Changes to a nanobody against the glutaredoxin-like protein NrdH

The starting design is a nanobody, a single antibody domain with three binding loops (CDR1, CDR2 and CDR3), and the model finds no reliable placement for it on NrdH. All structures and effects on binding here are computed, and none comes from an experiment.

Target: MLTVYSKPNCIQCEMTKMWLNRNKIKYETVDVSEHPEKLEEIKLNGFQQLPVVALDDHFENAWSGFNLDRLEEFKESR

Starting design: EVQLVESGGGVVQPGGSLRLSCVASRIIAPDGWMAWYRQTPGNQRDWLATILTPGFPAYADSVKGRFTVSRDNAKNTVYLQMNSLRPEDTALYYCRDVDNDYWGQGTLVTVSS

Computed backbone of the complex, before any changes:
Amino acid sequence: MLTVYSKPNCIQCEMTKMWLNRNKIKYETVDVSEHPEKLEEIKLNGFQQLPVVALDDHFENAWSGFNLDRLEEFKESR
Amino acid sequence: EVQLVESGGGVVQPGGSLRLSCVASRIIAPDGWMAWYRQTPGNQRDWLATILTPGFPAYADSVKGRFTVSRDNAKNTVYLQMNSLRPEDTALYYCRDVDNDYWGQGTLVTVSS
């Protein structure tokens, strides 16, 4: 399951969700302002911006920010 | 069908700047995804920047801070301002309508001392 870690008023978070919706890709969202433990986990994995997109809470292949190459790569790997 | 025509490429010294333009033949949806890519010989096209609306740009890490994407919907035009150019930025630069998967023919940028 693809998870989009986001926060309110995050332009790139909204761009990422809009792209996933347009491409009919299922995902969950986690609002890190309501889940400080997830925000700390993201920081510990070296991410400094939102959104962070991860598969099954595995940050090894996760990315941050709106990233069209990574989004299209995920779409093609499904 | 939309035709996309890139322009503004040329030869520039390292550290220089260029502004690329991409003109669409029809009105692009105000919320349509437009993007810039580049390609070197023997390689796949690399995504550089995307813009949805003027307030919604995004960039690849390799160009973040150096390139700025913008759009002028009244002119059906998307721009890529490229600053602090490096020899590795030498490539054929393409504009893409992401939603419809239309590509321009490209404009060549050469960064050479």
């Amino acid at each position: 399951m693809l998870t989009v870690y986001s926060k309110p008023n995050c332009i790139q978070c909204e761009m990422t969700k809009m792209w996933l919706n347009r491409n009919k890709i299922k995902y969950e969202t986690v609002d890190v302002s309501e889940h400080p433990e997830k925000l700390e986990e993201i920081k510990l994995n070296g991410f400094q911006q939102l959104p962070v997109v991860a598969l099954d809470d595995h940050f090894e292949n996760a990315w941050s920010g709106f990233n069209l190459d990574r989004l299209e790569e995920f779409k093609e790997s499904r | 069908e939309v035709q996309l025509v890139e322009s503004g490429g040329g030869v520039v010294q390292p550290g220089g700047s260029l502004r690329l333009s991409c003109v669409a033949s029809r009105i692009i949806a105000p919320d349509g995804w437009m993007a810039w890519y580049r390609q070197t010989p023997g390689n796949q096209r690399d995504w550089l920047a995307t813009i949805l609306t003027p307030g919604f740009p995004a960039y690849a890490d390799s160009v973040k801070g150096r390139f700025t994407v913008s759009r002028d919907n009244a002119k059906n035009t998307v721009y890529l301002q490229m600053n602090s150019l490096r020899p590795e930025d030498t490539a054929l630069y393409y504009c893409r309508d992401v939603d419809n998967d239309y590509w321009g023919q490209g404009t060549l940028v050469t960064v050479s001392s």

Residues are numbered sequentially along each chain, not by an antibody scheme. Each round changes the binder and is compared with the working design, the best one so far.

The first round makes T50R/Y59F in CDR2, where neither old residue has a contact that can be trusted. The pair is expected to weaken the complex. The variant also lacks a dependable pose, so contacts cannot explain the result, and the starting design stays.

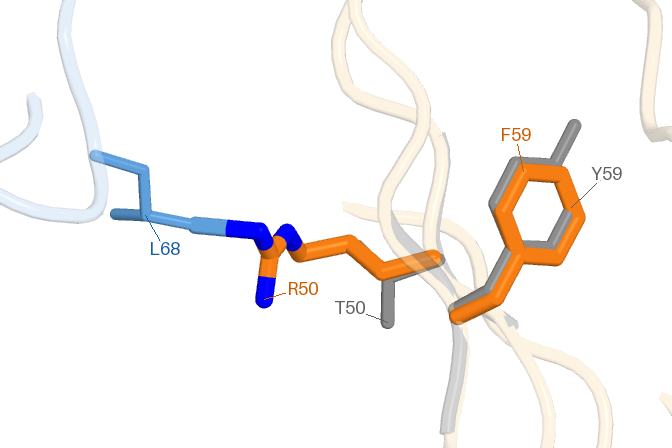
T50R/Y59F near target L68, with the old binder laid onto the new pose, old side chains in gray, new ones in orange and target residues in blue. These views use one predicted model apiece and draw its polar contacts as dashes; the text follows the consensus of the predictions, so the two can differ.

Round two makes W33M in CDR1, replacing a tryptophan that has no assignable partner in the unsettled complex. In the prediction, this helps binding greatly. The binder now takes a defined position, with M33 against target W19 and F66. A slim, flexible methionine probably fits beside these aromatic rings where the rigid indole could not. W33M enters the working design.

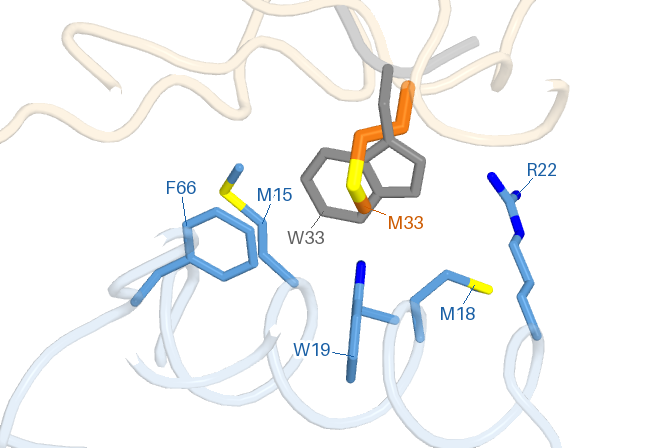
W33M with target M15, M18, W19, R22 and F66.

Round three makes A29P/G55A. A29 in CDR1 has no lasting contact with the target, and G55 in CDR2 only grazes target I11. In silico, the pair should leave affinity about where it is. P29 is likewise out of contact and A55 still just brushes I11, so both appear peripheral. Neither is kept.

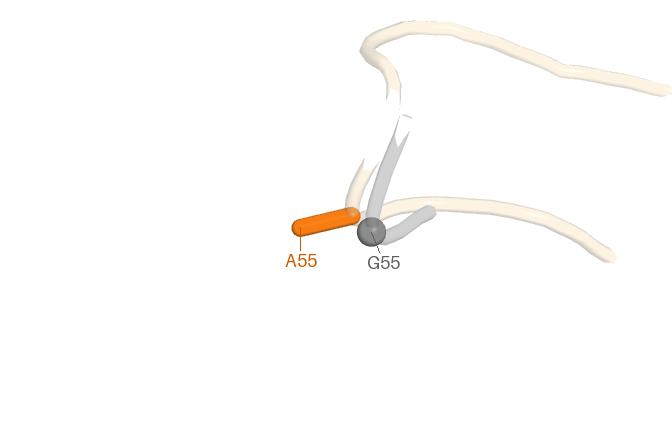
G55A, with no target residue close enough to be drawn.

Round four makes T50V/F56Y/D99H. T50 rests against target M15 and F66, F56 against target I11 and M15, and D99 in CDR3 forms a salt bridge with target R22. The set is expected to weaken the complex. V50 keeps only F66, Y56 keeps only I11, and H99 lies against R22 without the bridge. Binder M33 gains target M18, but binder D31 loses its backbone hydrogen bond to R22. Poorer cover of M15 and looser pairing with R22 are both plausible causes, and the set is dropped.

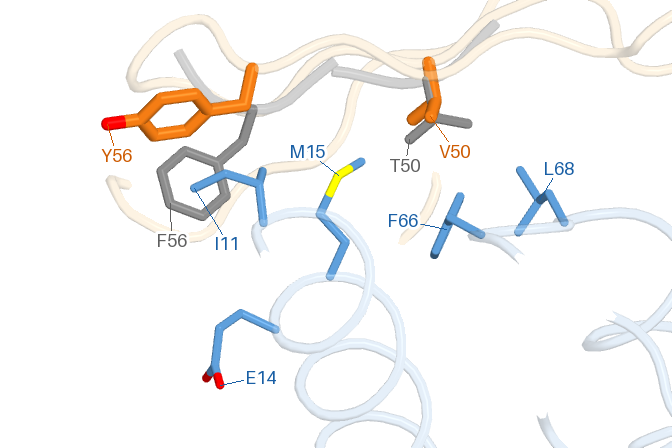
F56Y and T50V with target I11, E14, M15, F66 and L68.

Round five makes L52V in CDR2, where the leucine touches target M15 and M18. The modelled change hurts binding badly. V52 reaches M18 but not M15, which suggests that in this version of the loop the longer side chain is needed to fill the space beside M15. The working design keeps L52.

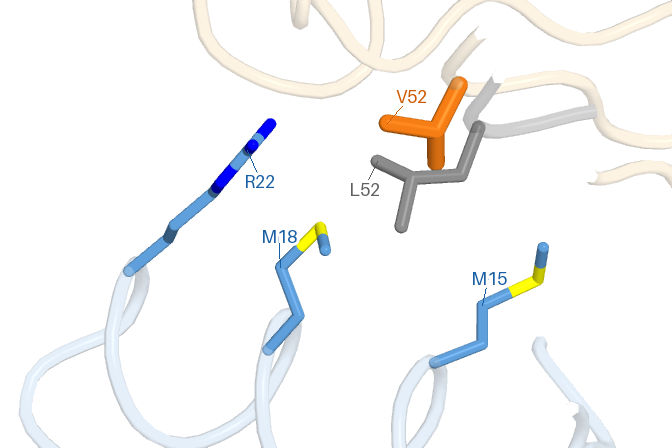
L52V with target M15, M18 and R22.

Round six makes G55A alone, at the glycine that skims target I11. Computed affinity should be essentially unaltered. The alanine makes the same marginal contact, so the added methyl seems to find nothing to fill or to collide with. G55 stays.

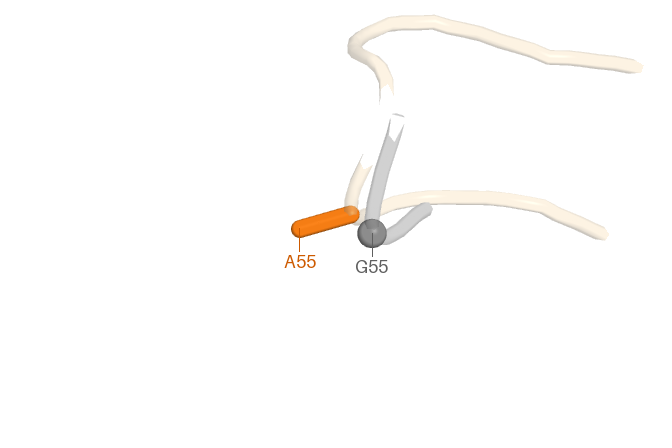
G55A, with no target residue near enough to appear.

Round seven makes P30D/F56M/P57T. P30 in CDR1 has no stable partner, F56 lies on target I11 and M15, and P57 only brushes those same residues. Together the changes are expected to strengthen the complex. D30 stays clear of the target, M56 and T57 repeat the contacts of the residues they replace, and binder L52 loses touch with M15. The contacts offer no clear explanation. A pliable methionine may follow the helix surface better, or removing the prolines may let the loops relax, but no single change can be credited. All three are carried forward.

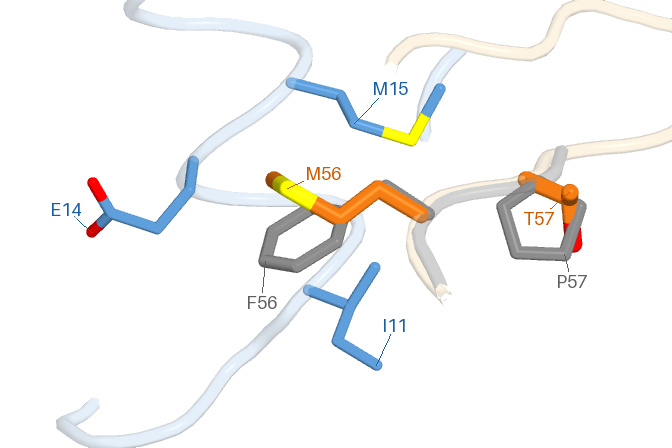
F56M and P57T with target I11, E14 and M15.

Round eight makes A58E in CDR2, where the alanine nestles against target Q12, M15 and F66. The prediction is a severe loss of binding. The model can no longer place the binder reliably. A methyl group suits this close, largely nonpolar spot, whereas glutamate probably brings too much bulk and a charge that is costly to bury. A58 stays.

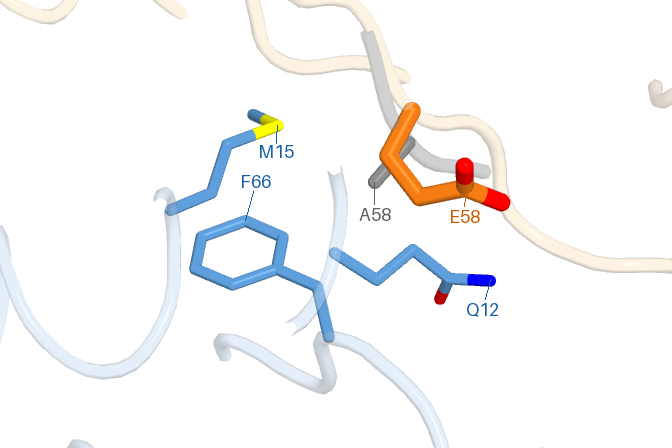
A58E with target Q12, M15 and F66.

Round nine makes A29P/L52V. A29 remains away from the target, and L52 now touches only target M18. In silico, the pair should raise affinity. V52 holds M18, P29 makes no lasting contact, and binder M33 gains M18. The contrast with round five suggests that context matters: leucine has already lost M15, so shortening it gives up no contact and may leave room for M33. P29 could also help by stiffening CDR1, and the two effects are not separated here. Both changes join the working design.

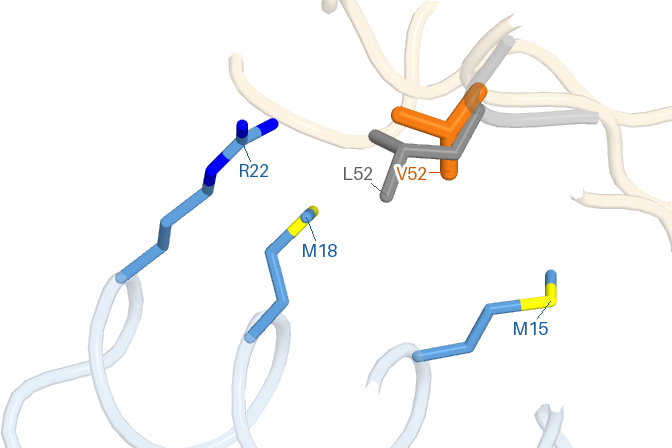
L52V with target M15, M18 and R22.

Round ten makes G32V in CDR1, where the glycine is at the edge of contact with target R22. The complex is expected to be about as strong as before. Valine meets R22 just as lightly, so the extra bulk apparently adds no useful packing. It is not kept.

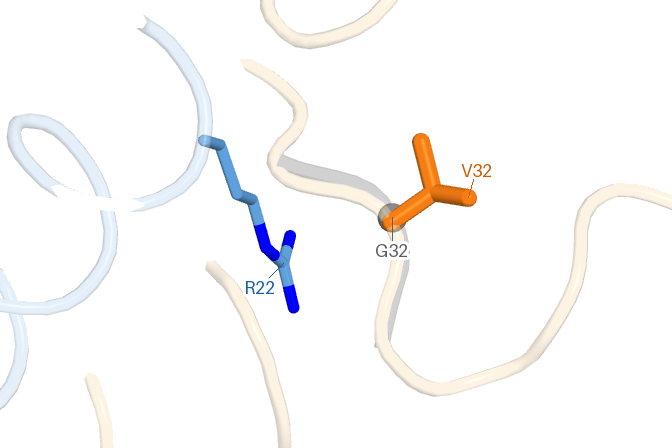
G32V with target R22.

Round eleven makes T50N/D99S. T50 sits against target M15 and F66, while D99 both leans on target R22 and forms a salt bridge with it. The pair seems to hurt modelled binding greatly. No dependable pose remains. Asparagine puts a more polar group by a hydrophobic patch and serine removes the charge facing R22, so either could be responsible. Both are dropped.

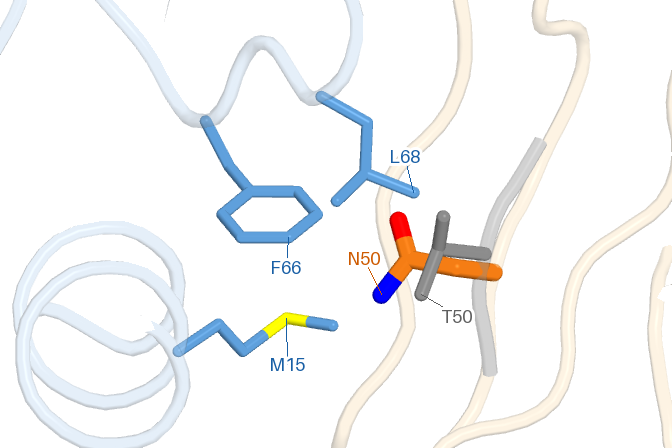
T50N with target M15, F66 and L68.

Round twelve makes A58S/R96Q/D99T. A58 fits against target Q12, M15 and F66, and in CDR3, R96 and D99 form salt bridges with target E72 and R22 respectively. Computed affinity should fall steeply. The binder again has no settled position. Neutralizing both CDR3 charges while adding a hydroxyl beside nonpolar side chains is a likely cause, though the share of each change is unknown. The working design stands.

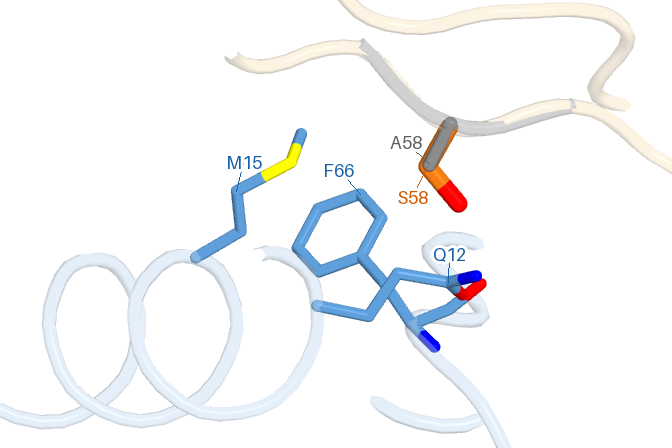
A58S with target Q12, M15 and F66, the variant laid onto the earlier design's pose.

Round thirteen makes D99V alone, replacing the aspartate that lies along target R22 and pairs with its charge. This is expected to weaken the complex. V99 still touches R22 but cannot form the salt bridge. With the change isolated, the inference is that the negative charge matters and contact alone is no substitute, which fits the earlier losses involving histidine, serine and threonine here. D99 stays.

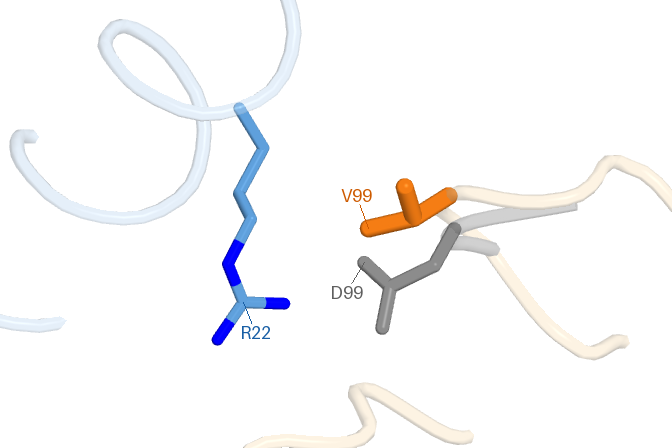
D99V with target R22.

Round fourteen makes T50I/D99Y, replacing the threonine against target M15 and F66 and the aspartate bridged to target R22. In the prediction, the pair does great harm to binding. I50 retains only F66, and Y99 touches target W19 and R22 with no salt bridge. Binder D31 loses both its backbone hydrogen bond and its salt bridge to R22, and binder M33 trades target M18 for M15. The larger side chains may shift the interface and undo the polar contacts around R22. Neither is kept.

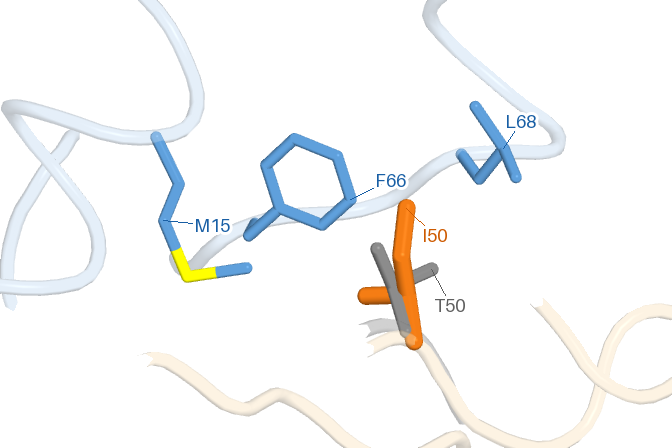
T50I with target M15, F66 and L68.

Round fifteen makes D31Y in CDR1, where the aspartate holds target R22 through a backbone hydrogen bond and a salt bridge. In silico, affinity should hardly move. Y31 keeps the backbone bond and gives up the bridge. This charge appears dispensable, perhaps because binder D99 still pairs with R22. The working design retains D31.

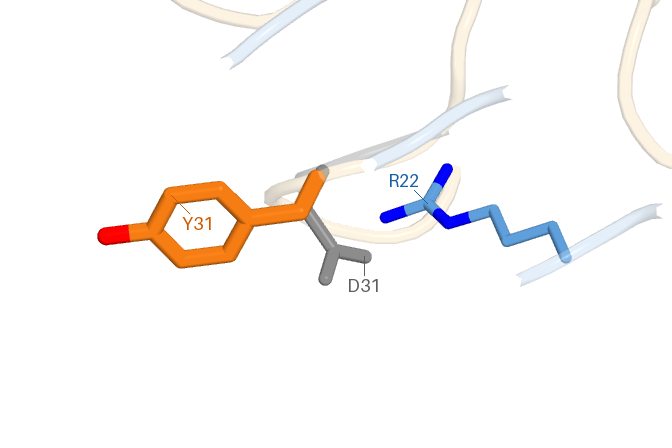
D31Y with target R22.

Round sixteen makes M33Y, at the methionine lying among target M18, W19 and F66. The change is expected to weaken the complex greatly. Y33 keeps those partners, adds target R22 and hydrogen bonds to the backbone of target M15 and W19. Elsewhere, binder Y37 loses target L68, binder W47 loses target F66, and binder D46 moves away from the like-charged target D69. The ring probably props the binder's framework away from the target, costing more than the local gains return, in keeping with the poor showing of tryptophan here. M33 stays.

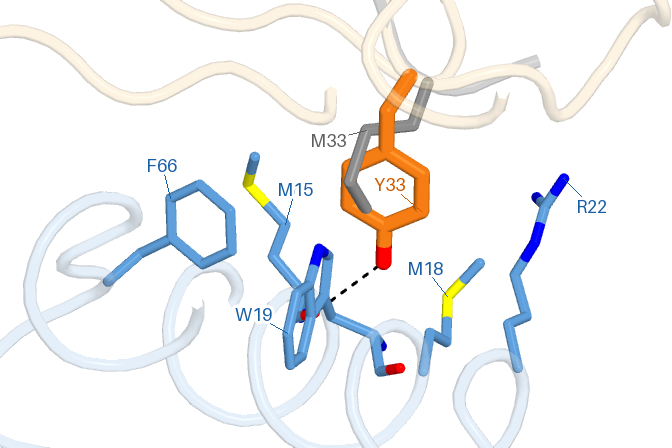
M33Y with target M15, M18, W19, R22 and F66.

The best design is the one from round nine, carrying A29P/P30D/W33M/L52V/F56M/P57T. It is predicted to bind far better than the starting design, and its modelled interface is well defined.

Final design: EVQLVESGGGVVQPGGSLRLSCVASRIIPDDGMMAWYRQTPGNQRDWLATIVTPGMTAYADSVKGRFTVSRDNAKNTVYLQMNSLRPEDTALYYCRDVDNDYWGQGTLVTVSS

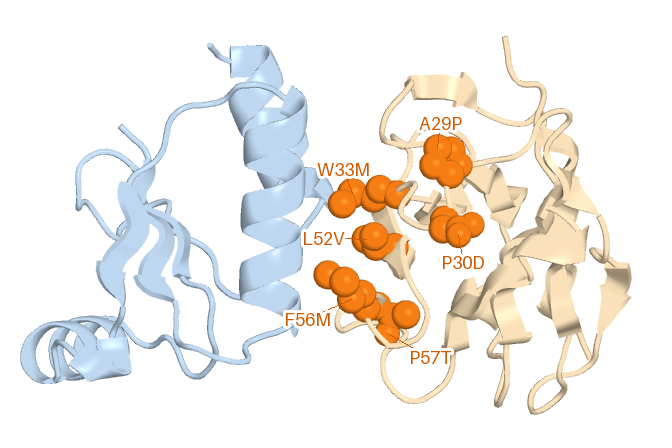
The whole final complex, with the target in pale blue, the binder in pale orange and the side chains that differ from the start as orange spheres.

Against NrdH, the predictions favor a close, modestly sized hydrophobic surface covering the helix from target I11 to R22 and the nearby F66 and L68. Binder position 33 is central, with flexible methionine against target M18, W19 and F66 much preferred to tryptophan or tyrosine. Position 58 favors a small nonpolar residue such as alanine. Threonine suits position 50, reaching both target M15 and F66, although its replacements were only tried alongside other changes. M56 covers target I11, E14, M15 and M18, and V52 adds to the cover of M18, but valine is favored only with the accompanying loop changes. Framework residues contribute too: binder W47 lies along target F66, N67 and L68 and makes a backbone hydrogen bond with target D69, while binder Y37 and CDR3's V98 meet L68.

Around that core, the predictions favor a negative charge at binder position 99 facing target R22, along with the backbone hydrogen bond from position 31, whose side chain matters less. Binder R96 pairs with target E72, though its contribution is never isolated, and the like-charge approach of binder D46 to target D69 remains untested. Positions 32 and 55 tolerate the changes tried without benefit. The changes to avoid are a bulky ring at 33, a large charged side chain at 58, loss of the acid at 99, and local gains in contact that come at the expense of the framework's fit.